# Mutating an antibody Fv against an ArsR family transcriptional regulator

The starting design is an antibody Fv modelled against an ArsR family transcriptional regulator. VH sits mainly on target helices and an adjoining loop, while VL reaches the neighbouring strands.

Target: MSIQAILDSQQRLVILRSLLDIGGAANESILNDCLDQLGTGRVTRDRVKTLLAWLEEQGLVRIERLAQVQVAHLTGRGQDVAEGRATVPGIKKPRAED

Starting design: VH: QVQLVESGGGVVQPGRSLRLSCAASGFTVSDYHMHWVRQAPGKGLEWVALILGRLDLEYYADSVKGRFTISRDNSKNTVYLQVNTLRAEDTALYYCARPMPSDKINVGRGFDYWGQGTLVTVSS VL: QSVLTQPPSVSAAPGQMVTISCSGSSSITADTPISWYQHLPGTAPKLLIYDNTKRPSGIPDRFSGSKSGTSVTLGITGLQTGDEADYYCGTLDLIIFEWVFGGGTKLTVL

In silico complex, binder last:
Amino acid sequence: MSIQAILDSQQRLVILRSLLDIGGAANESILNDCLDQLGTGRVTRDRVKTLLAWLEEQGLVRIERLAQVQVAHLTGRGQDVAEGRATVPGIKKPRAED
Amino acid sequence: QVQLVESGGGVVQPGRSLRLSCAASGFTVSDYHMHWVRQAPGKGLEWVALILGRLDLEYYADSVKGRFTISRDNSKNTVYLQVNTLRAEDTALYYCARPMPSDKINVGRGFDYWGQGTLVTVSS
Amino acid sequence: QSVLTQPPSVSAAPGQMVTISCSGSSSITADTPISWYQHLPGTAPKLLIYDNTKRPSGIPDRFSGSKSGTSVTLGITGLQTGDEADYYCGTLDLIIFEWVFGGGTKLTVL
């Protein structure tokens, strides 16, 4: 397993957990703030968009495009993964406190 | 019993500073996204700032960005608003507000508890 | 910036019904929940409606909310003199990640 694969799996979980903690939706700027705060450091806007695109493909978020801003909405499936009720390959498994 | 009590308002000259406090009881402030909302005389409600629960991320209205700082002291179960470089347009009643719990996929839920407000008057 | 648009005032007699509209350009989307507040002079604002249509405990069912897409309305039936207040809609603007309120509607009960 590559370092990039480990980083991807962690950042995907941080996005899902952050959406859940925020209340189900946040824009890419807010999610970058969360990535910075919760472990992996600030990333590029393009990196956040890439993480969101992957999560959207898995059906874990829905992306709304408003005024050139991406807003991610946590789906019911995304909430299940964030809370550890479901597992998706490529996403780090949440710990009980997270 | 959930309760929010604001304090720290007063009459001050333009350019001066105040620290507003919101003492909470009946819940833990770090579990909630805590907000400040103000109302100028004869005007409507204006959102001012929030501090995210569990995350120490803060967001501000454009009208106060760079001048106001929201913070939290968990040992005192208290949220603060440091209001710097006060202007006449900052004259308002400042409320502390708690949003409804976000244990479901529901962003932007309403504020179910408010304090009584603390009045800031900026006068020369 | 964006302020949700409400009529500045409405009035009706006791026992009648009023509706108060709430609209915004980019702040209200199909997925954005709306809340409504009653603000009586000298008191804190009171949550009347959350999640578009739900009433908190203690709010009588003569207060109702509706949202169809971006069309948002508060309804008040059986008006009482104690309903005379300012009413605000509110939501989280997801583009700027800031709460926004309507400009407020003064209800007069004649």

Numbering is sequential along each chain. Antibody residues are marked VH or VL; unmarked residues belong to the target.

CDR-H2 covers the target's Ile30, Asp33, Cys34 and Leu38, and CDR-H3 hydrogen-bonds to the Gly23 backbone. CDR-L3 spans a hydrophobic surface from Ile22 to Leu66 and Val71.

All structures and binding changes here are computed, with nothing measured at the bench. Each mutant is built from and compared with the reference, the best design so far.

## VH Ile105 to Tyr, VL Phe97 to Leu

With these mutations, predicted binding appears greatly diminished. In the reference, VH Ile105 touches Leu74 and Gln79, and VL Phe97 covers Ile22 and Ile30. The mutant cannot be placed reliably, and neither mutation can be singled out.

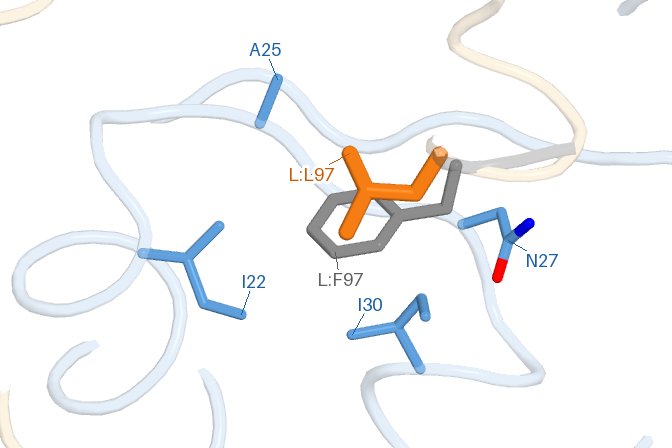
VL Phe97 to Leu near Ile22 and Ile30, with the old side chain gray, the new orange and target residues blue. Here and below, any dashes link polar atoms that lie close in one sampled model; some don't hold up in repeat predictions, and the text doesn't count them.

## VH Pro99 to Glu, VL Thr29 to Ser

The summary for this pair is a predicted improvement. VL Thr29 rests on Leu66, whereas serine hydrogen-bonds to Glu64, plausibly a better use of a hydroxyl. VH position 99 has no stable target contact either way but might influence loop shape. Both mutations enter the reference.

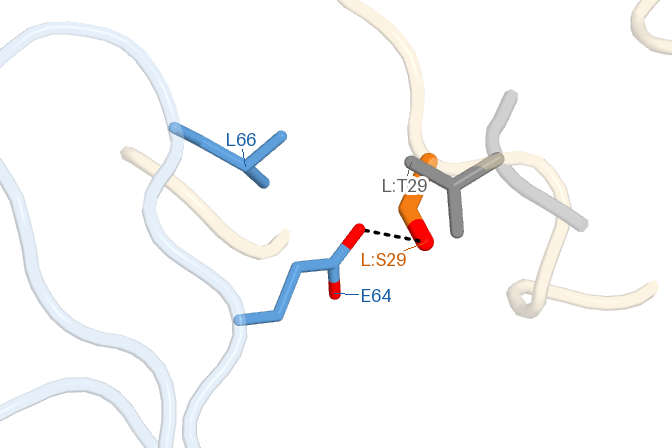
VL Thr29 to Ser beside Glu64 and Leu66.

## VL Leu94 to Ala, VL Ile95 to Val

The prediction classifies this mutant as affinity-reducing. VL Val95 preserves its predecessor's contacts. VL Ala94 still touches Val71 but loses its backbone hydrogen bond to Asn27, and two CDR-H3 backbone bonds to Gly23 disappear. Alanine may be too small to brace its loop.

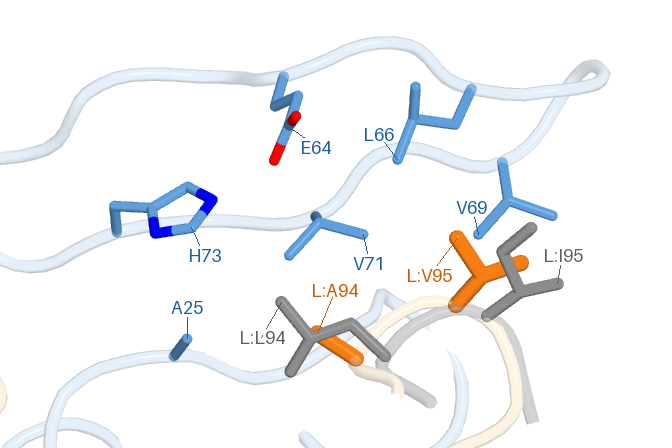
VL Leu94 to Ala and VL Ile95 to Val near Leu66 and Val71.

## VH Ile105 to Thr, VL Leu94 to His, VL Ile95 to Val

Introduce these three and you get essentially no shift in predicted binding. VL His94 keeps the Asn27 bond and touches Ala25 and Val71, suggesting that alanine was the earlier problem. VH Thr105 gives up isoleucine's packing, and VH Arg54 loses its salt bridge to Asp21. New contacts, including VH Lys104 against Gln79, may compensate.

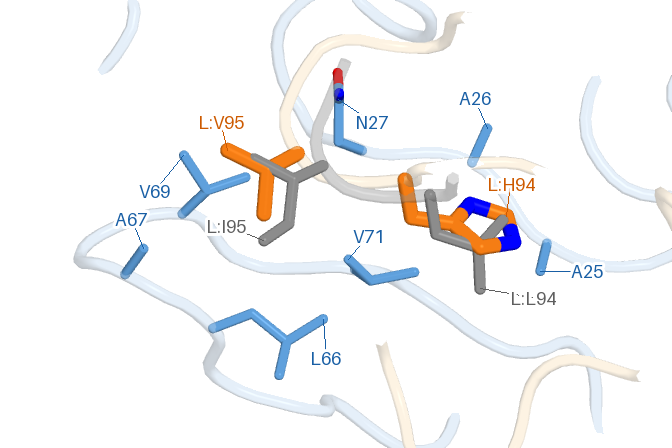
VL Leu94 to His and VL Ile95 to Val near Ala25, Asn27 and Leu66.

## VH Leu57 to Ile, VL Ser27 to Thr

In the presence of this pair, modelled binding appears diminished. VH Ile57 still meets Asp33, Cys34 and Gln37, but neighbouring VH Asp56 loses its backbone bond to Gln37. Branching nearer the backbone may disturb this loop. VL position 27 loses only a glancing contact with Leu66.

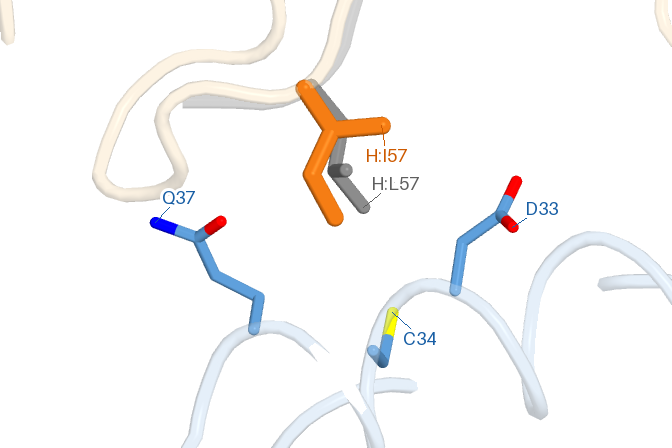
VH Leu57 to Ile beside Asp33, Cys34 and Gln37.

## VH Asp56 to Asn, VL Leu94 to Phe

These mutations add up to a predicted setback. Both positions keep their backbone hydrogen bonds, and VL Phe94 adds contact with Ala25. However, VL Phe97 leaves Ile22, so the larger ring may displace a useful neighbour.

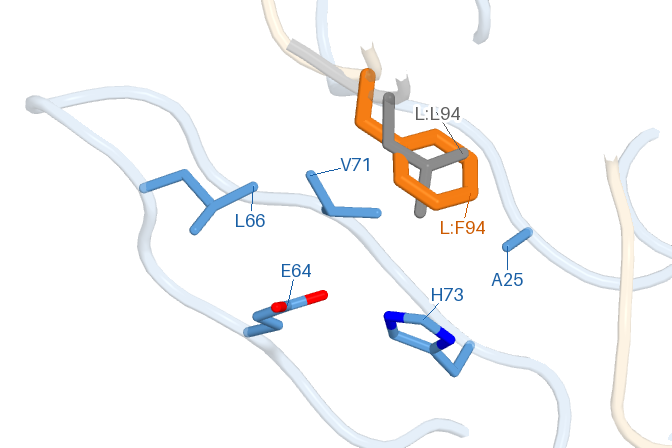
VL Leu94 to Phe near Ala25 and Val71.

## VH Leu55 to Tyr, VH Asn106 to His

This mutant's computed classification is strongly affinity-reducing. VH Tyr55 gains a hydrogen bond to Ser18 and reaches Cys34, Gln37 and Leu38, but abandons Ile22. VH His106 loses the Gly23 backbone bond, and VH Ile105 sheds much of its packing. Local gains may come at the expense of overall fit.

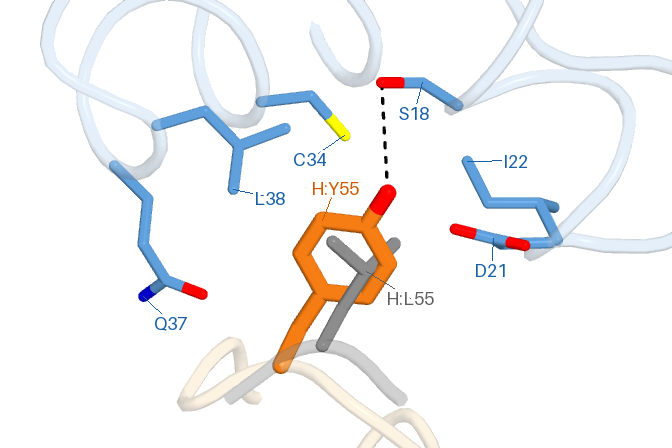
VH Leu55 to Tyr among Ser18, Ile22 and Leu38.

## VH Tyr59 to Phe, VL Ser29 to Ala, VL Phe97 to Leu

Make these changes and you get a steep decline in predicted binding, with no dependable placement on the target. They remove the hydroxyls that bond to Asp33 and Glu64, along with the ring covering Ile22 and Ile30. VL Leu97 has now accompanied this outcome twice, though never alone.

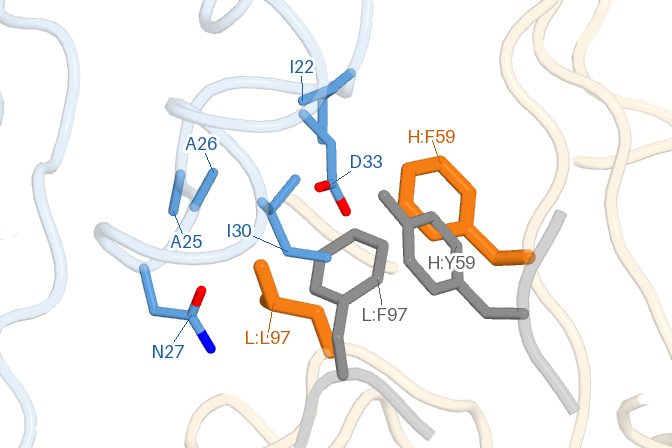
VL Phe97 to Leu and VH Tyr59 to Phe near Ile22, Ile30 and Asp33.

## VH Arg54 to Thr, VH Leu55 to Tyr

With this pair present, predicted binding appears sharply diminished. Short, neutral threonine cannot replace the salt bridge from VH Arg54 to Asp21. VH Tyr55 hydrogen-bonds to Ser18 and Asp21 but again leaves Ile22. Since an earlier neutral mutant also lacks the salt bridge, tyrosine is the likelier culprit.

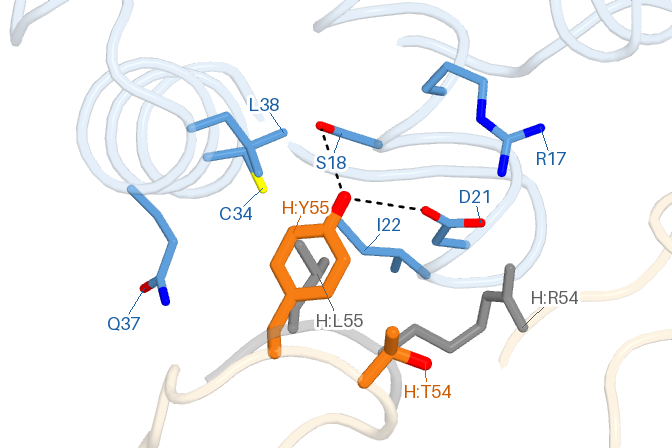
VH Arg54 to Thr and VH Leu55 to Tyr near Ser18 and Asp21.

## VH Gly53 to Glu, VL Ile95 to Trp

In summary, this pair is a large predicted setback. Tryptophan keeps Leu66 and Val69 and adds Glu64, Arg65 and Val71, while VH Asn106 loses its Gly23 bond. VH Glu53, like glycine, only grazes Asp21. Excess bulk or an acid near Asp21 could be responsible; the contacts do not settle it.

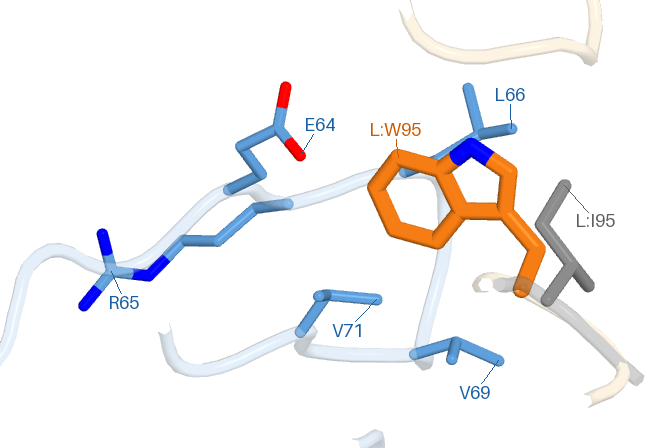
VL Ile95 to Trp beside Glu64, Leu66 and Val69.

## VH Glu58 to Pro, VH Val107 to Pro, VL Asp31 to Ser

The prediction classifies this mutant as affinity-enhancing. VH Pro107 gives up valine's backbone bond to Gly23 but adds Ile22 to its packing against Gly23 and Ala25. VL Ser31 sacrifices a salt bridge to Arg62 while removing a negative charge near Glu64.

VH position 58 still makes no lasting contact, but proline may stiffen CDR-H2, where VH Leu55 gains Ser18 packing and a backbone bond to Gln37. Any of these could contribute, and all three mutations join the reference.

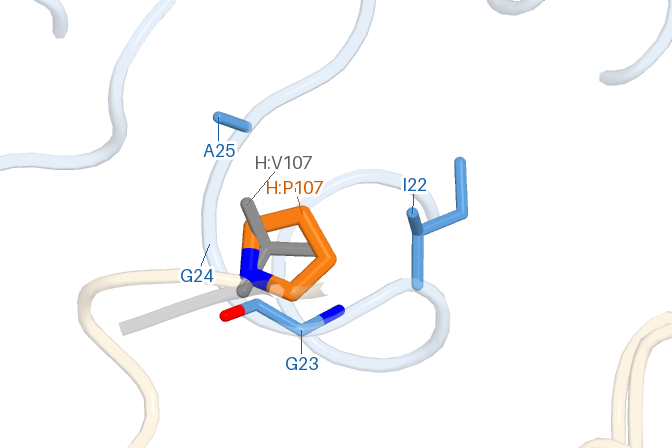
VH Val107 to Pro beside Ile22, Gly23 and Ala25.

## VH Leu57 to Gly, VH Asn106 to Asp, VL Ile96 to Phe

Introduce this trio and expected binding falls steeply. Glycine removes leucine's packing against Asp33, Cys34 and Gln37, and may loosen the loop. VH Asp106 and VH Ser102 lose their bonds to Gly23. VL position 96, previously brushing Asn27, finds no stable partner.

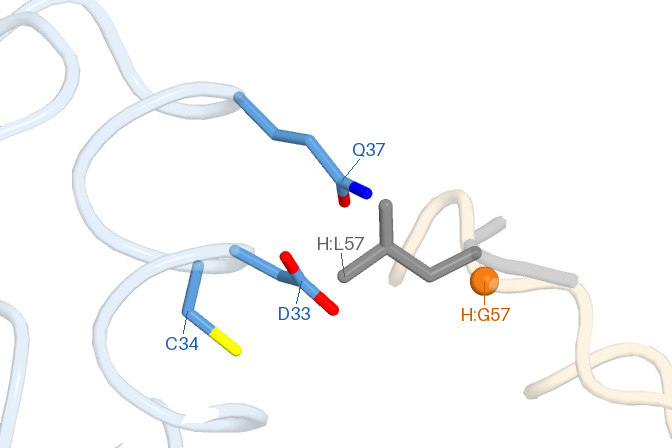
VH Leu57 to Gly near Asp33, Cys34 and Gln37.

## VH Leu57 to Gly, VL Ile95 to Tyr, VL Phe97 to Gly

With these mutations, modelled binding appears severely diminished, and no trustworthy arrangement emerges. The glycines strip hydrophobic side chains from both chains, while tyrosine adds bulk where isoleucine meets Leu66 and Val69. Their effects cannot be separated.

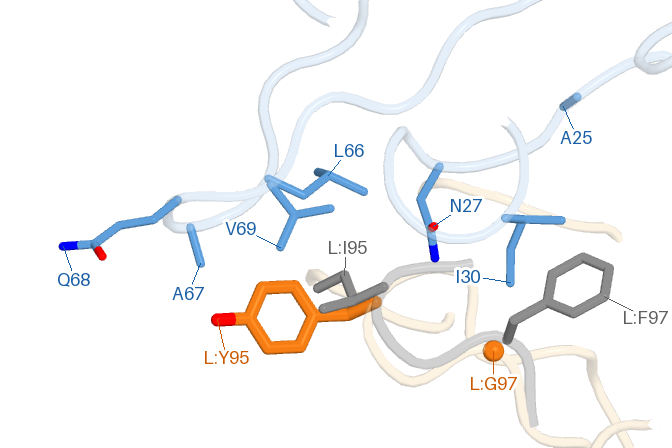
VL Ile95 to Tyr and VL Phe97 to Gly, overlaid on the reference pose near Ile30 and Leu66.

## VH His33 to Gly, VH Lys104 to Thr

The summary here is a predicted setback. VH His33 both rests against Ile22 and hydrogen-bonds to its backbone; glycine does neither. VH Thr104 keeps lysine's contact with Gln79 but no longer reaches Leu20, and CDR-H3 loses some contact with Gly23.

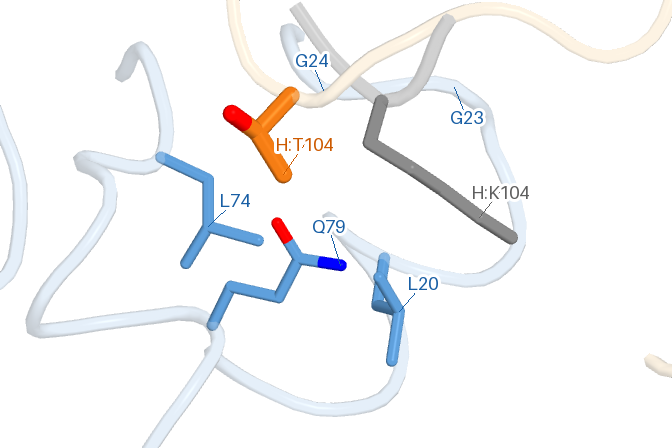
VH Lys104 to Thr near Leu20 and Gln79.

## VH Asn106 to His, VL Ile95 to Val

This mutant is computed to be affinity-neutral. VL Val95 retains Asn27, Leu66 and Val69. VH His106 keeps the Gly23 bond, which uses only backbone atoms. Although the reference has changed, this tolerance casts further suspicion on histidine's earlier partner, VH Tyr55.

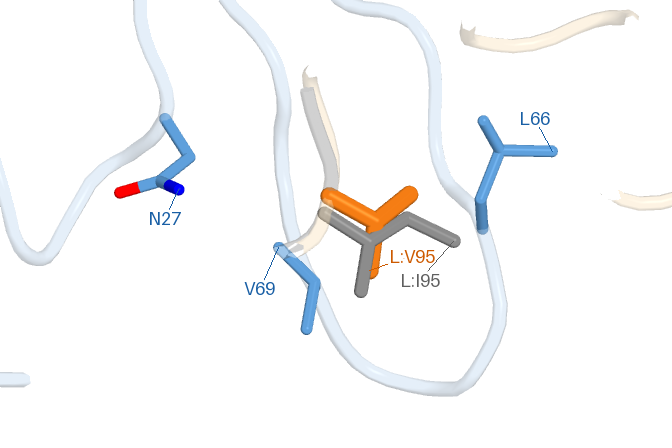
VL Ile95 to Val beside Asn27, Leu66 and Val69.

## VH Lys104 to Thr, VH Asn106 to Ser, VL Ile95 to Val

Introduce these and you get no appreciable shift in predicted binding. VL Val95 again preserves its contacts, while VH Thr104 loses Leu20 and VH Ser106 loses the Gly23 bond. Both losses seem affordable, which implicates VH His33 to Gly in the earlier setback.

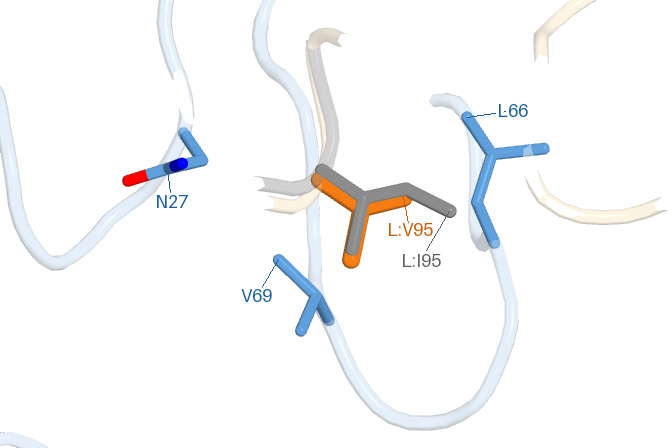
VL Ile95 to Val with Asn27, Leu66 and Val69.

## The final design and what the target wants

The best design carries VH Glu58 to Pro, VH Pro99 to Glu, VH Val107 to Pro, VL Thr29 to Ser and VL Asp31 to Ser. Its interface is confidently modelled, and its predicted binding is far better than the starting design's.

Final design: VH: QVQLVESGGGVVQPGRSLRLSCAASGFTVSDYHMHWVRQAPGKGLEWVALILGRLDLPYYADSVKGRFTISRDNSKNTVYLQVNTLRAEDTALYYCAREMPSDKINPGRGFDYWGQGTLVTVSS VL: QSVLTQPPSVSAAPGQMVTISCSGSSSISASTPISWYQHLPGTAPKLLIYDNTKRPSGIPDRFSGSKSGTSVTLGITGLQTGDEADYYCGTLDLIIFEWVFGGGTKLTVL

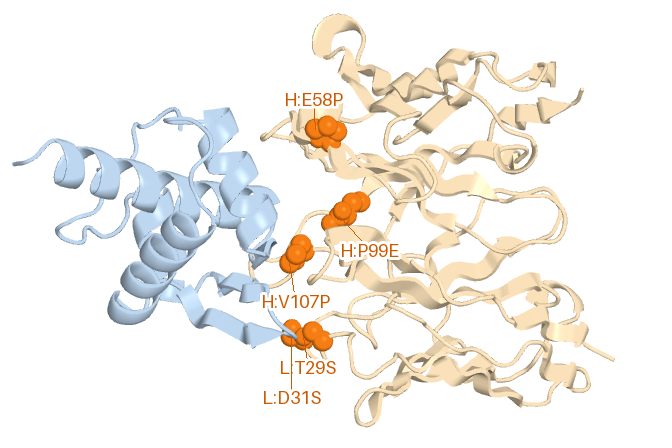
The final complex, with the target pale blue, the binder pale orange and mutated side chains as orange spheres.

The predictions favor surrounding the target's Ile22 with VH His33, VH Leu55, VH Pro107 and aromatic VL Phe97. Along the helix from Ile30 to Gln37, they favor leucine at VH 57 and tyrosine at VH 59, whose hydroxyl reaches Asp33. VH Arg54 complements nearby Asp21.

On the strands, they favor medium-sized side chains whose backbones bond to Asn27: leucine or histidine at VL 94, isoleucine or valine at VL 95. Small, neutral serines at VL 29 and VL 31 appear to suit the surface around Glu64, while VH 104 to 106 tolerate some variation.

Because every mutant combines changes, these preferences remain inferences. The predictions disfavor glycine at the main packing positions, a smaller residue at VL 97, and large aromatic rings at VH 55, VL 94 or VL 95, even when those rings add contacts.